The target is a DOMON-like domain-containing protein from Sphingomonadaceae, and the sequence used here may represent just one of its domains. The binding site consists mainly of strands, with flanking loops and short helical stretches, and it presents hydrophobic side chains among polar and charged ones. Nothing here has been tested experimentally: the structures and all effects on binding are computed.

Target sequence: MLRQAQGERTWGLHALVRHPDTPSSKVEGVSVQLLSADASSMMIEFSVRGRSHVLVPEPAAPIRNDGLWKTTCFEAFLQPDHAASYLELNFSPSLAWAAYSFAEYRAGMSDIEPRFAPEIWLSQSDPDLDYLFLSAEFDVADALNGPFRLGLSAVIEEVDGTKSYWALAHPPGAPDFHHPDCFALHIPALGSP

Starting sequence of the 63-residue minibinder: DSVQKRFFRELLKRPEGRPSYDEFLRIFDEVFEKYLPEIDDDLFDFLMNYKQDFIDMLEEALQ

Structure prediction before any mutation:
């Protein structure tokens, strides 16, 4: 079936790894799953256990904004195979978003104008389950004409000011979501027939 | 748009409060029944795995 081979783990639920040098006092886990992916868009869903302790920015107008990573924020990185360049998308519980291209590791940054603004859905469980859910649909088509690597990550700020950094994988040293070691999922070409 | 994409857009646009165990099941089953005529075997398996993973996550939180 679709998820029998190693590549099909890509579509399952992935537990993000908390960076060991960034404590989390009350957040018990962050997970992510790909819901859909094709040439027009990708859809993903993040789940956070410990919602009652998370500083969740209040919903506001769904506009592009910078600096979203300074508090609770969910991120996707897309790097074409054999390229130094990559894209970064940020999704805030405030419904704000950002999209950047980088010519290489942390360099040559530009705003990108996606064909449509990322759409973000925020929800939460009943209090006794204590989950926050954030899902996003975002544009990937013109930036990626072939297979690519995908990094998925989250900055979680707790109401007590604690910040933790969660990703599919972490390089040695301080948290660094831009590092290619974080781009742990391999996505086949989403493009044409 | 693929059936899979349309399914999840519809699932995700349901009102906030999606999140009790019983409400998730009800909402998922409603959307699933709506799209059932268009769901092939591979998508069926994917959706059932998604449903089960979500349920398992919520059940673990109750323990």
């Amino acid at each position: 079936m679709l998820r029998q081979a190693q590549g099909e783990r890509t579509w399952g639920l992935h537990a993000l790894v908390r960076h060991p040098d960034t404590p989390s006092s009350k957040v018990e886990g962050v997970s992510v799953q790909l819901l859909s992916a094709d040439a027009s868009s990708m859809m993903i869903e993040f789940s956070v256990r410990g919602r009652s302790h998370v500083l969740v920015p209040e919903p506001a107008a769904p506009i592009r904004n910078d600096g979203l990573w300074k508090t609770t924020c969910f991120e996707a990185f897309l790097q074409p195979d054999h390229a130094a360049s990559y894209l970064e998308l940020n999704f805030s519980p405030s419904l704000a978003w950002a999209a950047y291209s980088f010519a290489e590791y942390r360099a040559g940054m530009s705003d990108i104008e996606p064909r449509f603004a990322p759409e973000i859905w925020l929800s939460q469980s009943d209090p006794d389950l204590d989950y926050l859910f954030l899902s996003a649909e975002f544009d990937v088509a013109d930036a990626l004409n072939g297979p690519f690597r995908l990094g998925l990550s989250a900055v979680i700020e707790e109401v007590d000011g604690t910040k933790s950094y969660w990703a599919l994988a972490h390089p040695p040293g301080a948290p660094d979501f831009h590092h290619p070691d974080c781009f742990a999922l391999h996505i086949p070409a989403l493009g044409s027939p | 748009d693929s059936v899979q994409k349309r399914f999840f857009r519809e699932l995700l646009k349901r009102p906030e409060g999606r999140p009790s165990y019983d409400e998730f099941l009800r909402i998922f089953d409603e959307v699933f029944e709506k799209y059932l005529p268009e769901i092939d075997d591979d998508l069926f398996d994917f959706l059932m795995n998604y449903k089960q993973d979500f349920i398992d996550m919520l059940e673990e939180a109750l323990q």

The starting binder meets the site chiefly through its first and third helices. In the first, Gln4, Lys5 and Arg9 make polar contacts, while Phe8 and Leu12 lie against the target's Leu35, Met43, Trp121 and Ser135. The third lays mostly hydrophobic side chains across a surface that includes the target's Leu35, Leu129, Tyr131 and Phe133. Each mutant carries one mutation in the binder and is compared with the baseline, the best design so far, which changes only when a mutant outranks it.

Mutating Asp45 to Ser, in the binder's third helix, is predicted to be harmless. Neither side chain makes a lasting contact with the target, so removing the negative charge costs no evident interaction.

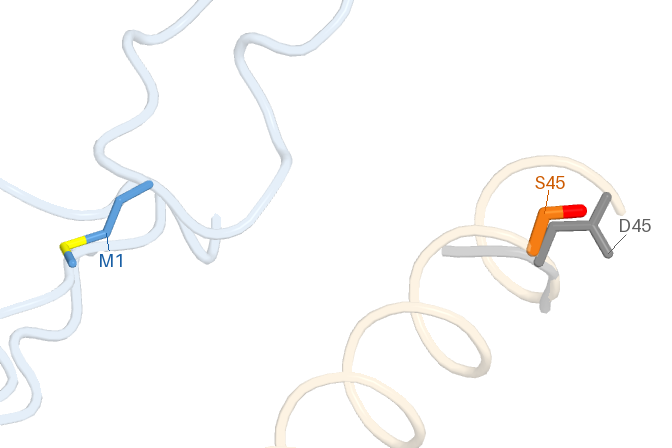
Asp45 to Ser near the target's Met1, with the old side chain in gray, the new one in orange and target residues in blue. In every panel, a dashed line is a polar contact in that particular model; a bond that most other predictions lack is treated as absent in the text.

With Asp45 to Tyr, predicted affinity again holds level. The aromatic ring finds no stable partner either, which suggests that this position lies outside the working interface.

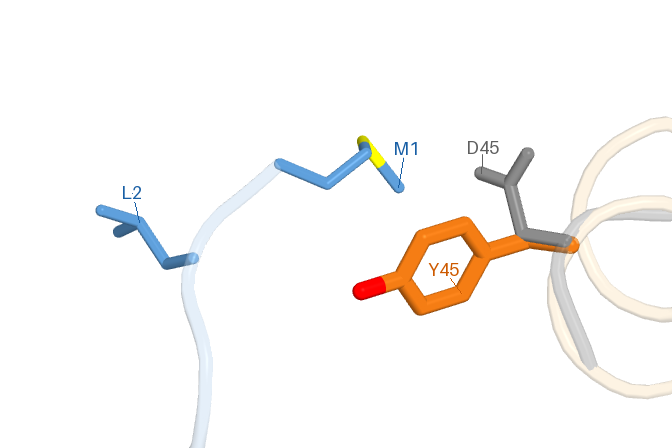
Asp45 to Tyr, shown with the target's Met1 and Leu2.

Changing Arg9 to Phe in the first helix is predicted to be damaging. The arginine lies against the target's Met43 and forms a salt bridge with its Glu137. Phenylalanine reaches the target's Trp121 and still touches Glu137, but cannot pair with its charge. The new aromatic contact apparently fails to repay the loss of the salt bridge and the Met43 contact.

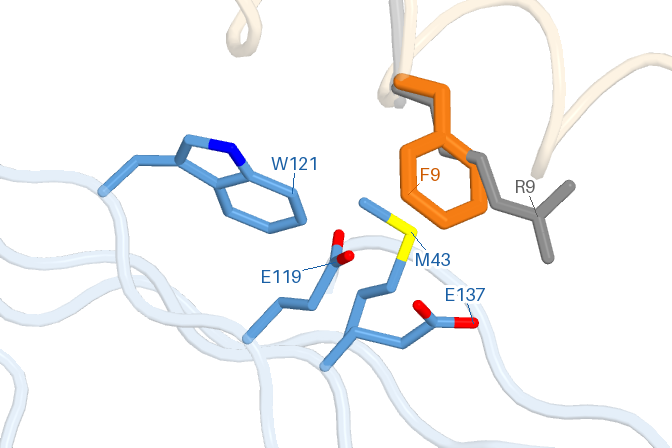
Arg9 to Phe among the target's Met43, Glu119, Trp121 and Glu137.

The Asp53 to Met mutant, altered in the third helix, ranks alongside the baseline. Aspartate only grazes the target's Leu13 and Gln33, whereas methionine settles against Gly12 and Leu13. Meanwhile the binder's Phe46 loses touch with the target's Leu35, so a gain and a loss may cancel.

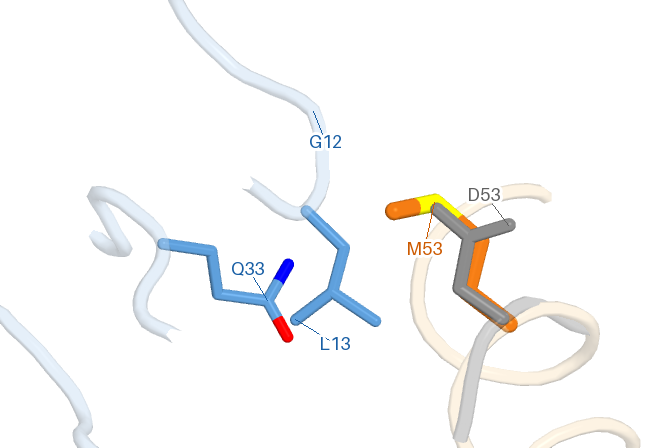
Asp53 to Met beside the target's Gly12, Leu13 and Gln33.

Predicted affinity is essentially unchanged by Asn49 to Glu, in the same helix. Asparagine has no regular partner, and the longer glutamate merely brushes the target's Gln4. A new contact between the binder's Arg18 and the target's Phe133 brings no evident benefit.

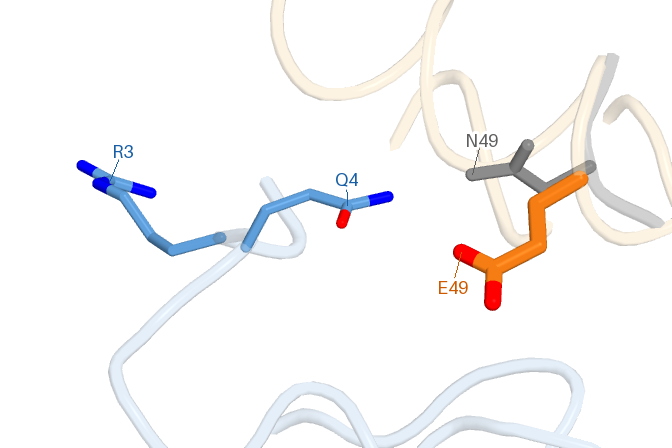
Asn49 to Glu, shown with the target's Arg3 and Gln4.

Asp42 to Glu, also in the third helix, is predicted to be tolerated. The mutation lengthens the side chain while keeping its charge, and neither version engages the target consistently.

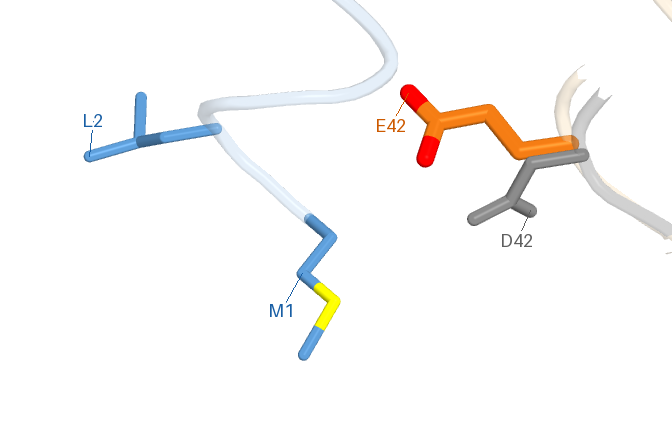
Asp42 to Glu near the target's Met1 and Leu2.

Mutating Arg18 to Glu, in the loop after the first helix, leaves predicted affinity about where it was. The charge reversal removes a salt bridge to the target's Glu45 and leaves only a glancing contact with its Gln124. That bridge seems to contribute little, perhaps because an ion pair made from a flexible loop competes poorly with water.

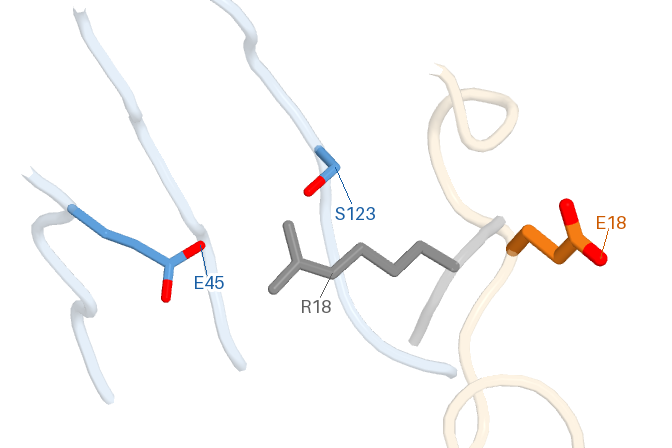
Arg18 to Glu, shown with the target's Glu45 and Ser123.

Glu60 to Lys, near the end of the third helix, is predicted to be harmless. Both side chains only skim the target's Arg49, which may explain why the sign of the charge matters so little. The binder's neighboring Ala61 gains a backbone hydrogen bond and side-chain contact with that arginine, without improving the ranking.

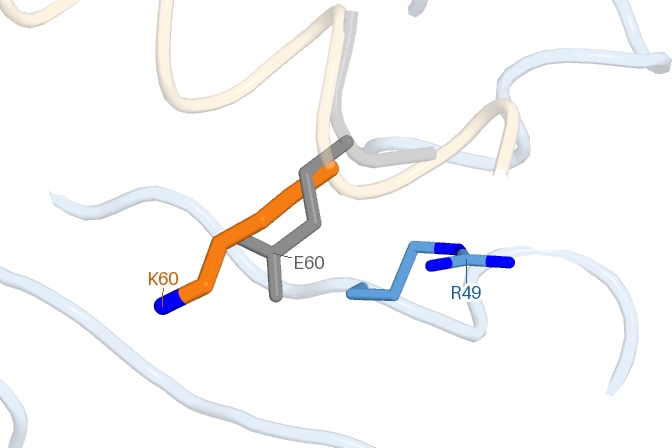
Glu60 to Lys next to the target's Arg49.

With Pro19 to Phe, in the binder's loop, predicted affinity rises. Proline makes only faint contact with the target's Gln124, Ser125, Asp126, Leu129 and Phe133. Phenylalanine rests against Ser123, Gln124 and Phe133, and its backbone hydrogen-bonds to the target backbone at Gln124 and Asp126. The binder's Arg9 also gains contact with the target's Trp121.

Unlike proline, phenylalanine has a backbone NH to donate, and its ring can cover more hydrophobic surface. Either feature could help to anchor the loop, and this mutant does not separate them. It becomes the new baseline.

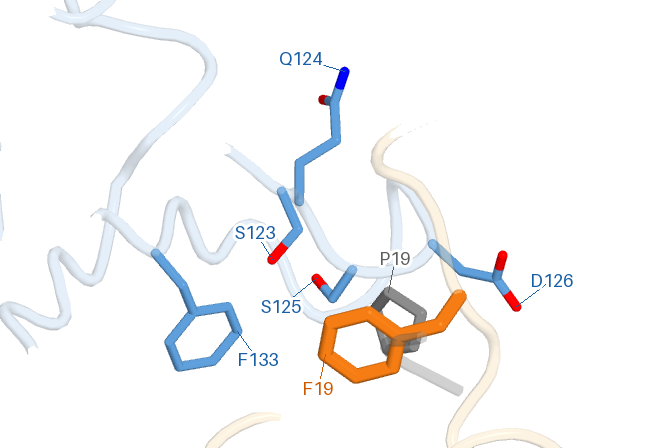
Pro19 to Phe against the target's Ser123, Gln124, Ser125, Asp126 and Phe133.

On this background, Asp53 to Asn makes no appreciable difference to predicted affinity. The neutral amide sits more closely against the target's Leu13, and the binder's Tyr50 adds contact with the target's Glu45. As with methionine, closer contact from position 53 does not translate into a higher rank.

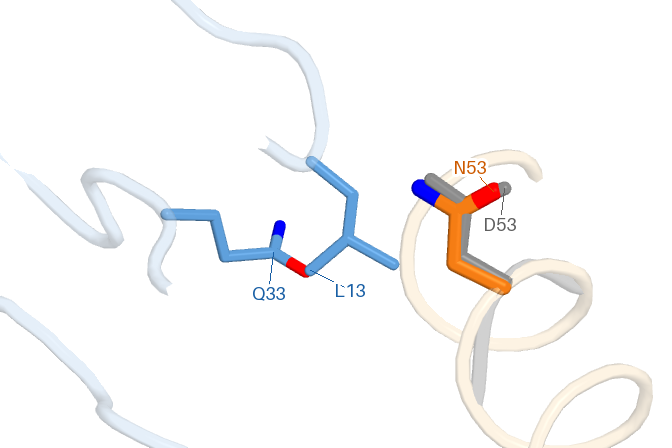
Asp53 to Asn beside the target's Leu13 and Gln33.

Arg18 to Met is predicted to be tolerated. In the current baseline, the arginine lies along the target's Gln124 and Pro127, with no salt bridge to Glu45. Methionine keeps those contacts, plausibly by mimicking the aliphatic stem of arginine. Together with the earlier glutamate mutant, this suggests that position 18 needs no positive charge.

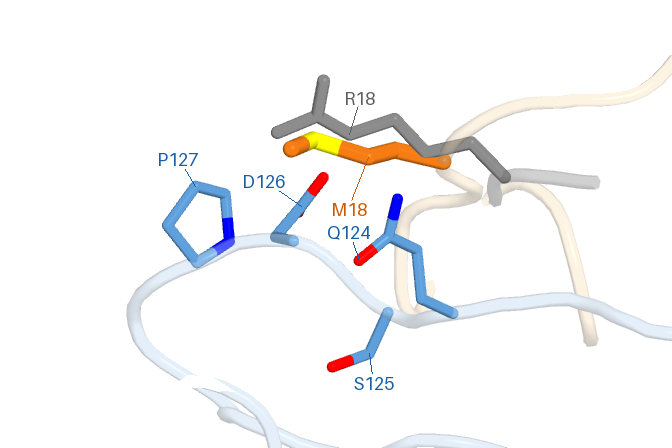
Arg18 to Met alongside the target's Gln124, Ser125, Asp126 and Pro127.

The Ala61 to Val mutant ranks about level with the baseline. At this end of the third helix, valine preserves alanine's contacts with the target's Leu129 and Tyr131 and also reaches its Arg49. There appears to be room for a branched side chain, but little reward for it.

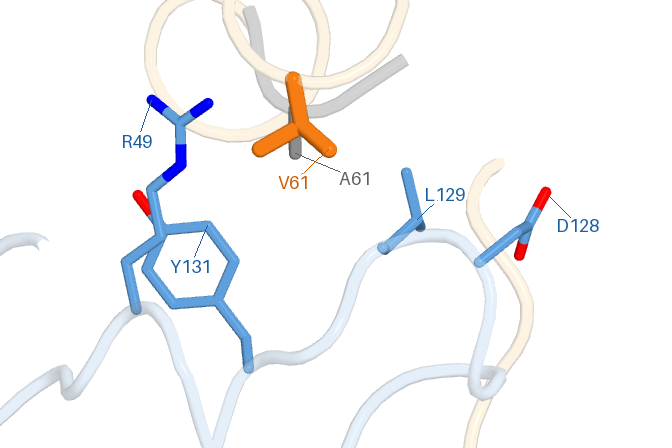
Ala61 to Val among the target's Arg49, Asp128, Leu129 and Tyr131.

Predicted affinity decreases with Phe8 to Leu, in the first helix. Both residues contact the target's Leu35 and Met43, so their partners alone do not explain the result, although the binder's Phe46 does lose contact with the target's Trp11. One possibility is that the broad, flat ring fills this hydrophobic patch more completely than leucine can.

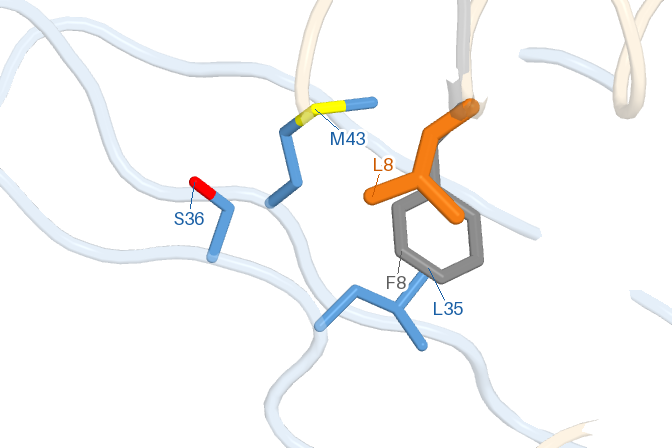
Phe8 to Leu, shown with the target's Leu35, Ser36 and Met43.

Gln4 to Trp, a turn earlier in that helix, is predicted to be harmful. Glutamine hydrogen-bonds to the backbone of the target's Leu35, whereas tryptophan gives up this bond and leans on Ser36. A backbone polar group needs a precisely placed partner, and the bulky indole is probably a poor substitute for the slender amide.

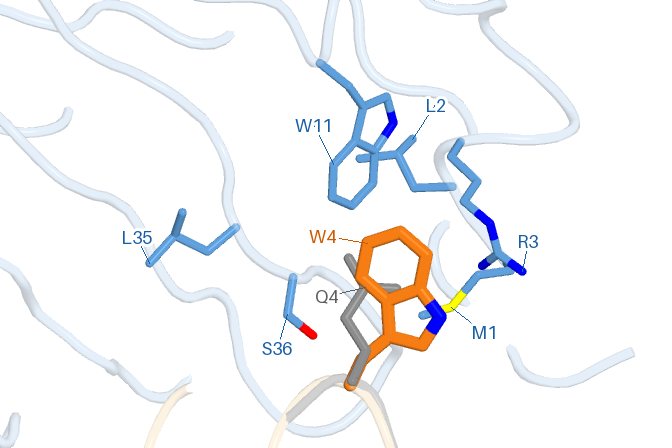
Gln4 to Trp, shown with the target's Met1, Leu2, Arg3, Trp11, Leu35 and Ser36.

Phe54 to His, in the third helix, has a neutral effect on predicted affinity. Histidine retains the ring contact with the target's Phe133 and adds a hydrogen bond to its Glu45. Elsewhere, the binder's Tyr50 and Met57 gain contacts, while Lys5, Arg9 and Phe46 lose contact with the target's Met43, Trp121 and Leu35, respectively. These shifts may offset one another, and a polar ring appears acceptable here.

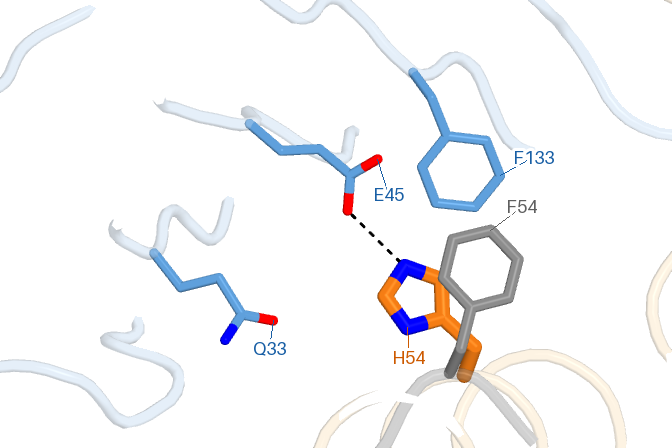
Phe54 to His, shown with the target's Gln33, Glu45 and Phe133.

Replacing Phe46 with Val, in the same helix, is predicted to be harmless. The phenylalanine lies against the target's Trp11 and Leu35, while valine keeps no regular contact at all. The binder's Met57 gains contact with the target's Phe133, but the contacts do not clearly explain why so large a side chain can be spared.

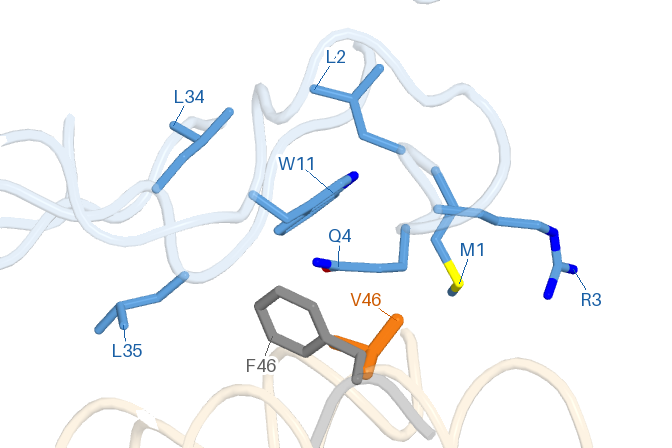
Phe46 to Val, shown with the target's Met1, Leu2, Arg3, Gln4, Trp11, Leu34 and Leu35.

When Met57 is changed to Val, predicted affinity falls. From the third helix, methionine spans the target's Leu13, Ser47 and Tyr131, but valine reaches only Tyr131. The shorter side chain probably leaves a gap, and its β-branched shape is also less suited to a helix.

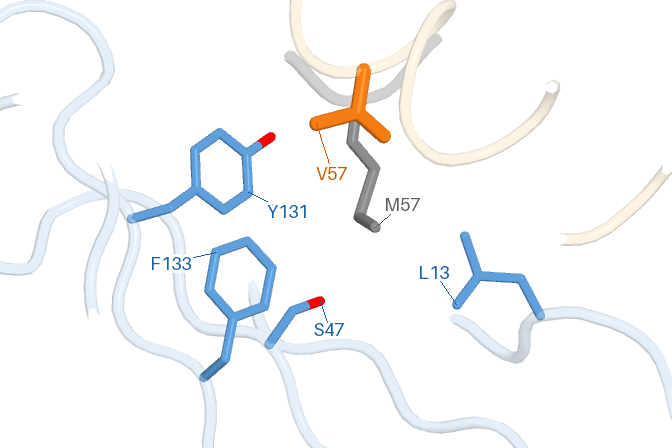
Met57 to Val among the target's Leu13, Ser47, Tyr131 and Phe133.

Pro15 to Lys, at the end of the first helix, is predicted to be advantageous. Proline has no sustained contact with the target, whereas lysine forms a salt bridge with its Glu45 and a hydrogen bond with its Ser123. The binder's Leu12 also gains contact with the target's Leu35, and the backbone of the binder's Gly17 hydrogen-bonds to that of the target's Leu122. The lysine may be better placed to serve Glu45 than Arg18 was, and removing proline may also let the loop settle along the target strand. This mutant becomes the baseline.

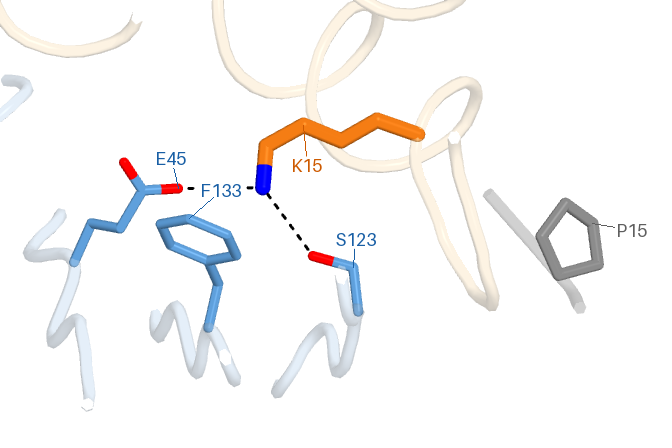
Pro15 to Lys with the target's Glu45, Ser123 and Phe133, the old binder being superimposed on the new pose.

The best design overall therefore carries Pro19 to Phe and Pro15 to Lys. It ranks far higher than the starting binder, and its interface is predicted with confidence.

Final binder sequence: DSVQKRFFRELLKRKEGRFSYDEFLRIFDEVFEKYLPEIDDDLFDFLMNYKQDFIDMLEEALQ

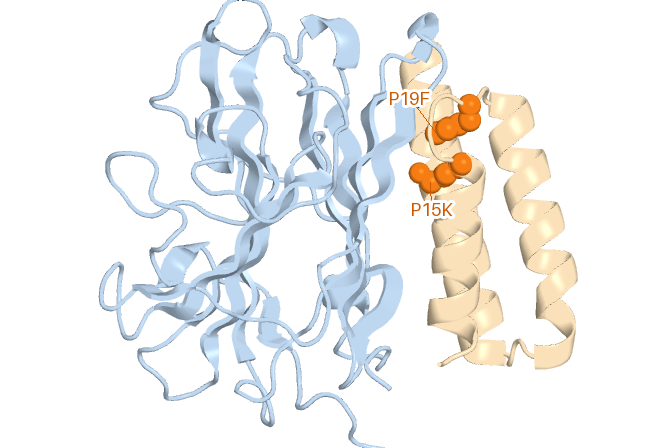
The final complex, with the target in pale blue, the binder in pale orange and the side chains that differ from the start as orange spheres.

For this target, the predictions favor a binder that combines hydrophobic coverage with well-placed polar contacts. In the first helix, they favor a slender hydrogen-bonding side chain at position 4 for the backbone of the target's Leu35, an aromatic ring at 8 over its Leu35 and Met43, and positive charges at 9 and 15 for its Glu137 and Glu45. In the loop, they favor an aromatic residue at 19 against the target's Phe133, with a backbone free to pair with the target's Leu122 to Asp126 stretch. In the third helix, they favor a long hydrophobic side chain at 57. The binder's Lys5, Leu12, Tyr50, Leu58 and Leu62 also contact the target, but their importance is untested.

Binder positions 18, 42, 45, 46, 49, 53, 54, 60 and 61 accept the substitutions tried without a clear predicted gain, so an added contact alone is no assurance of improvement. The choices to avoid, according to the predictions, are proline at 15 or 19, bulky aromatics in place of the polar residues at 4 and 9, and smaller side chains at 8 and 57.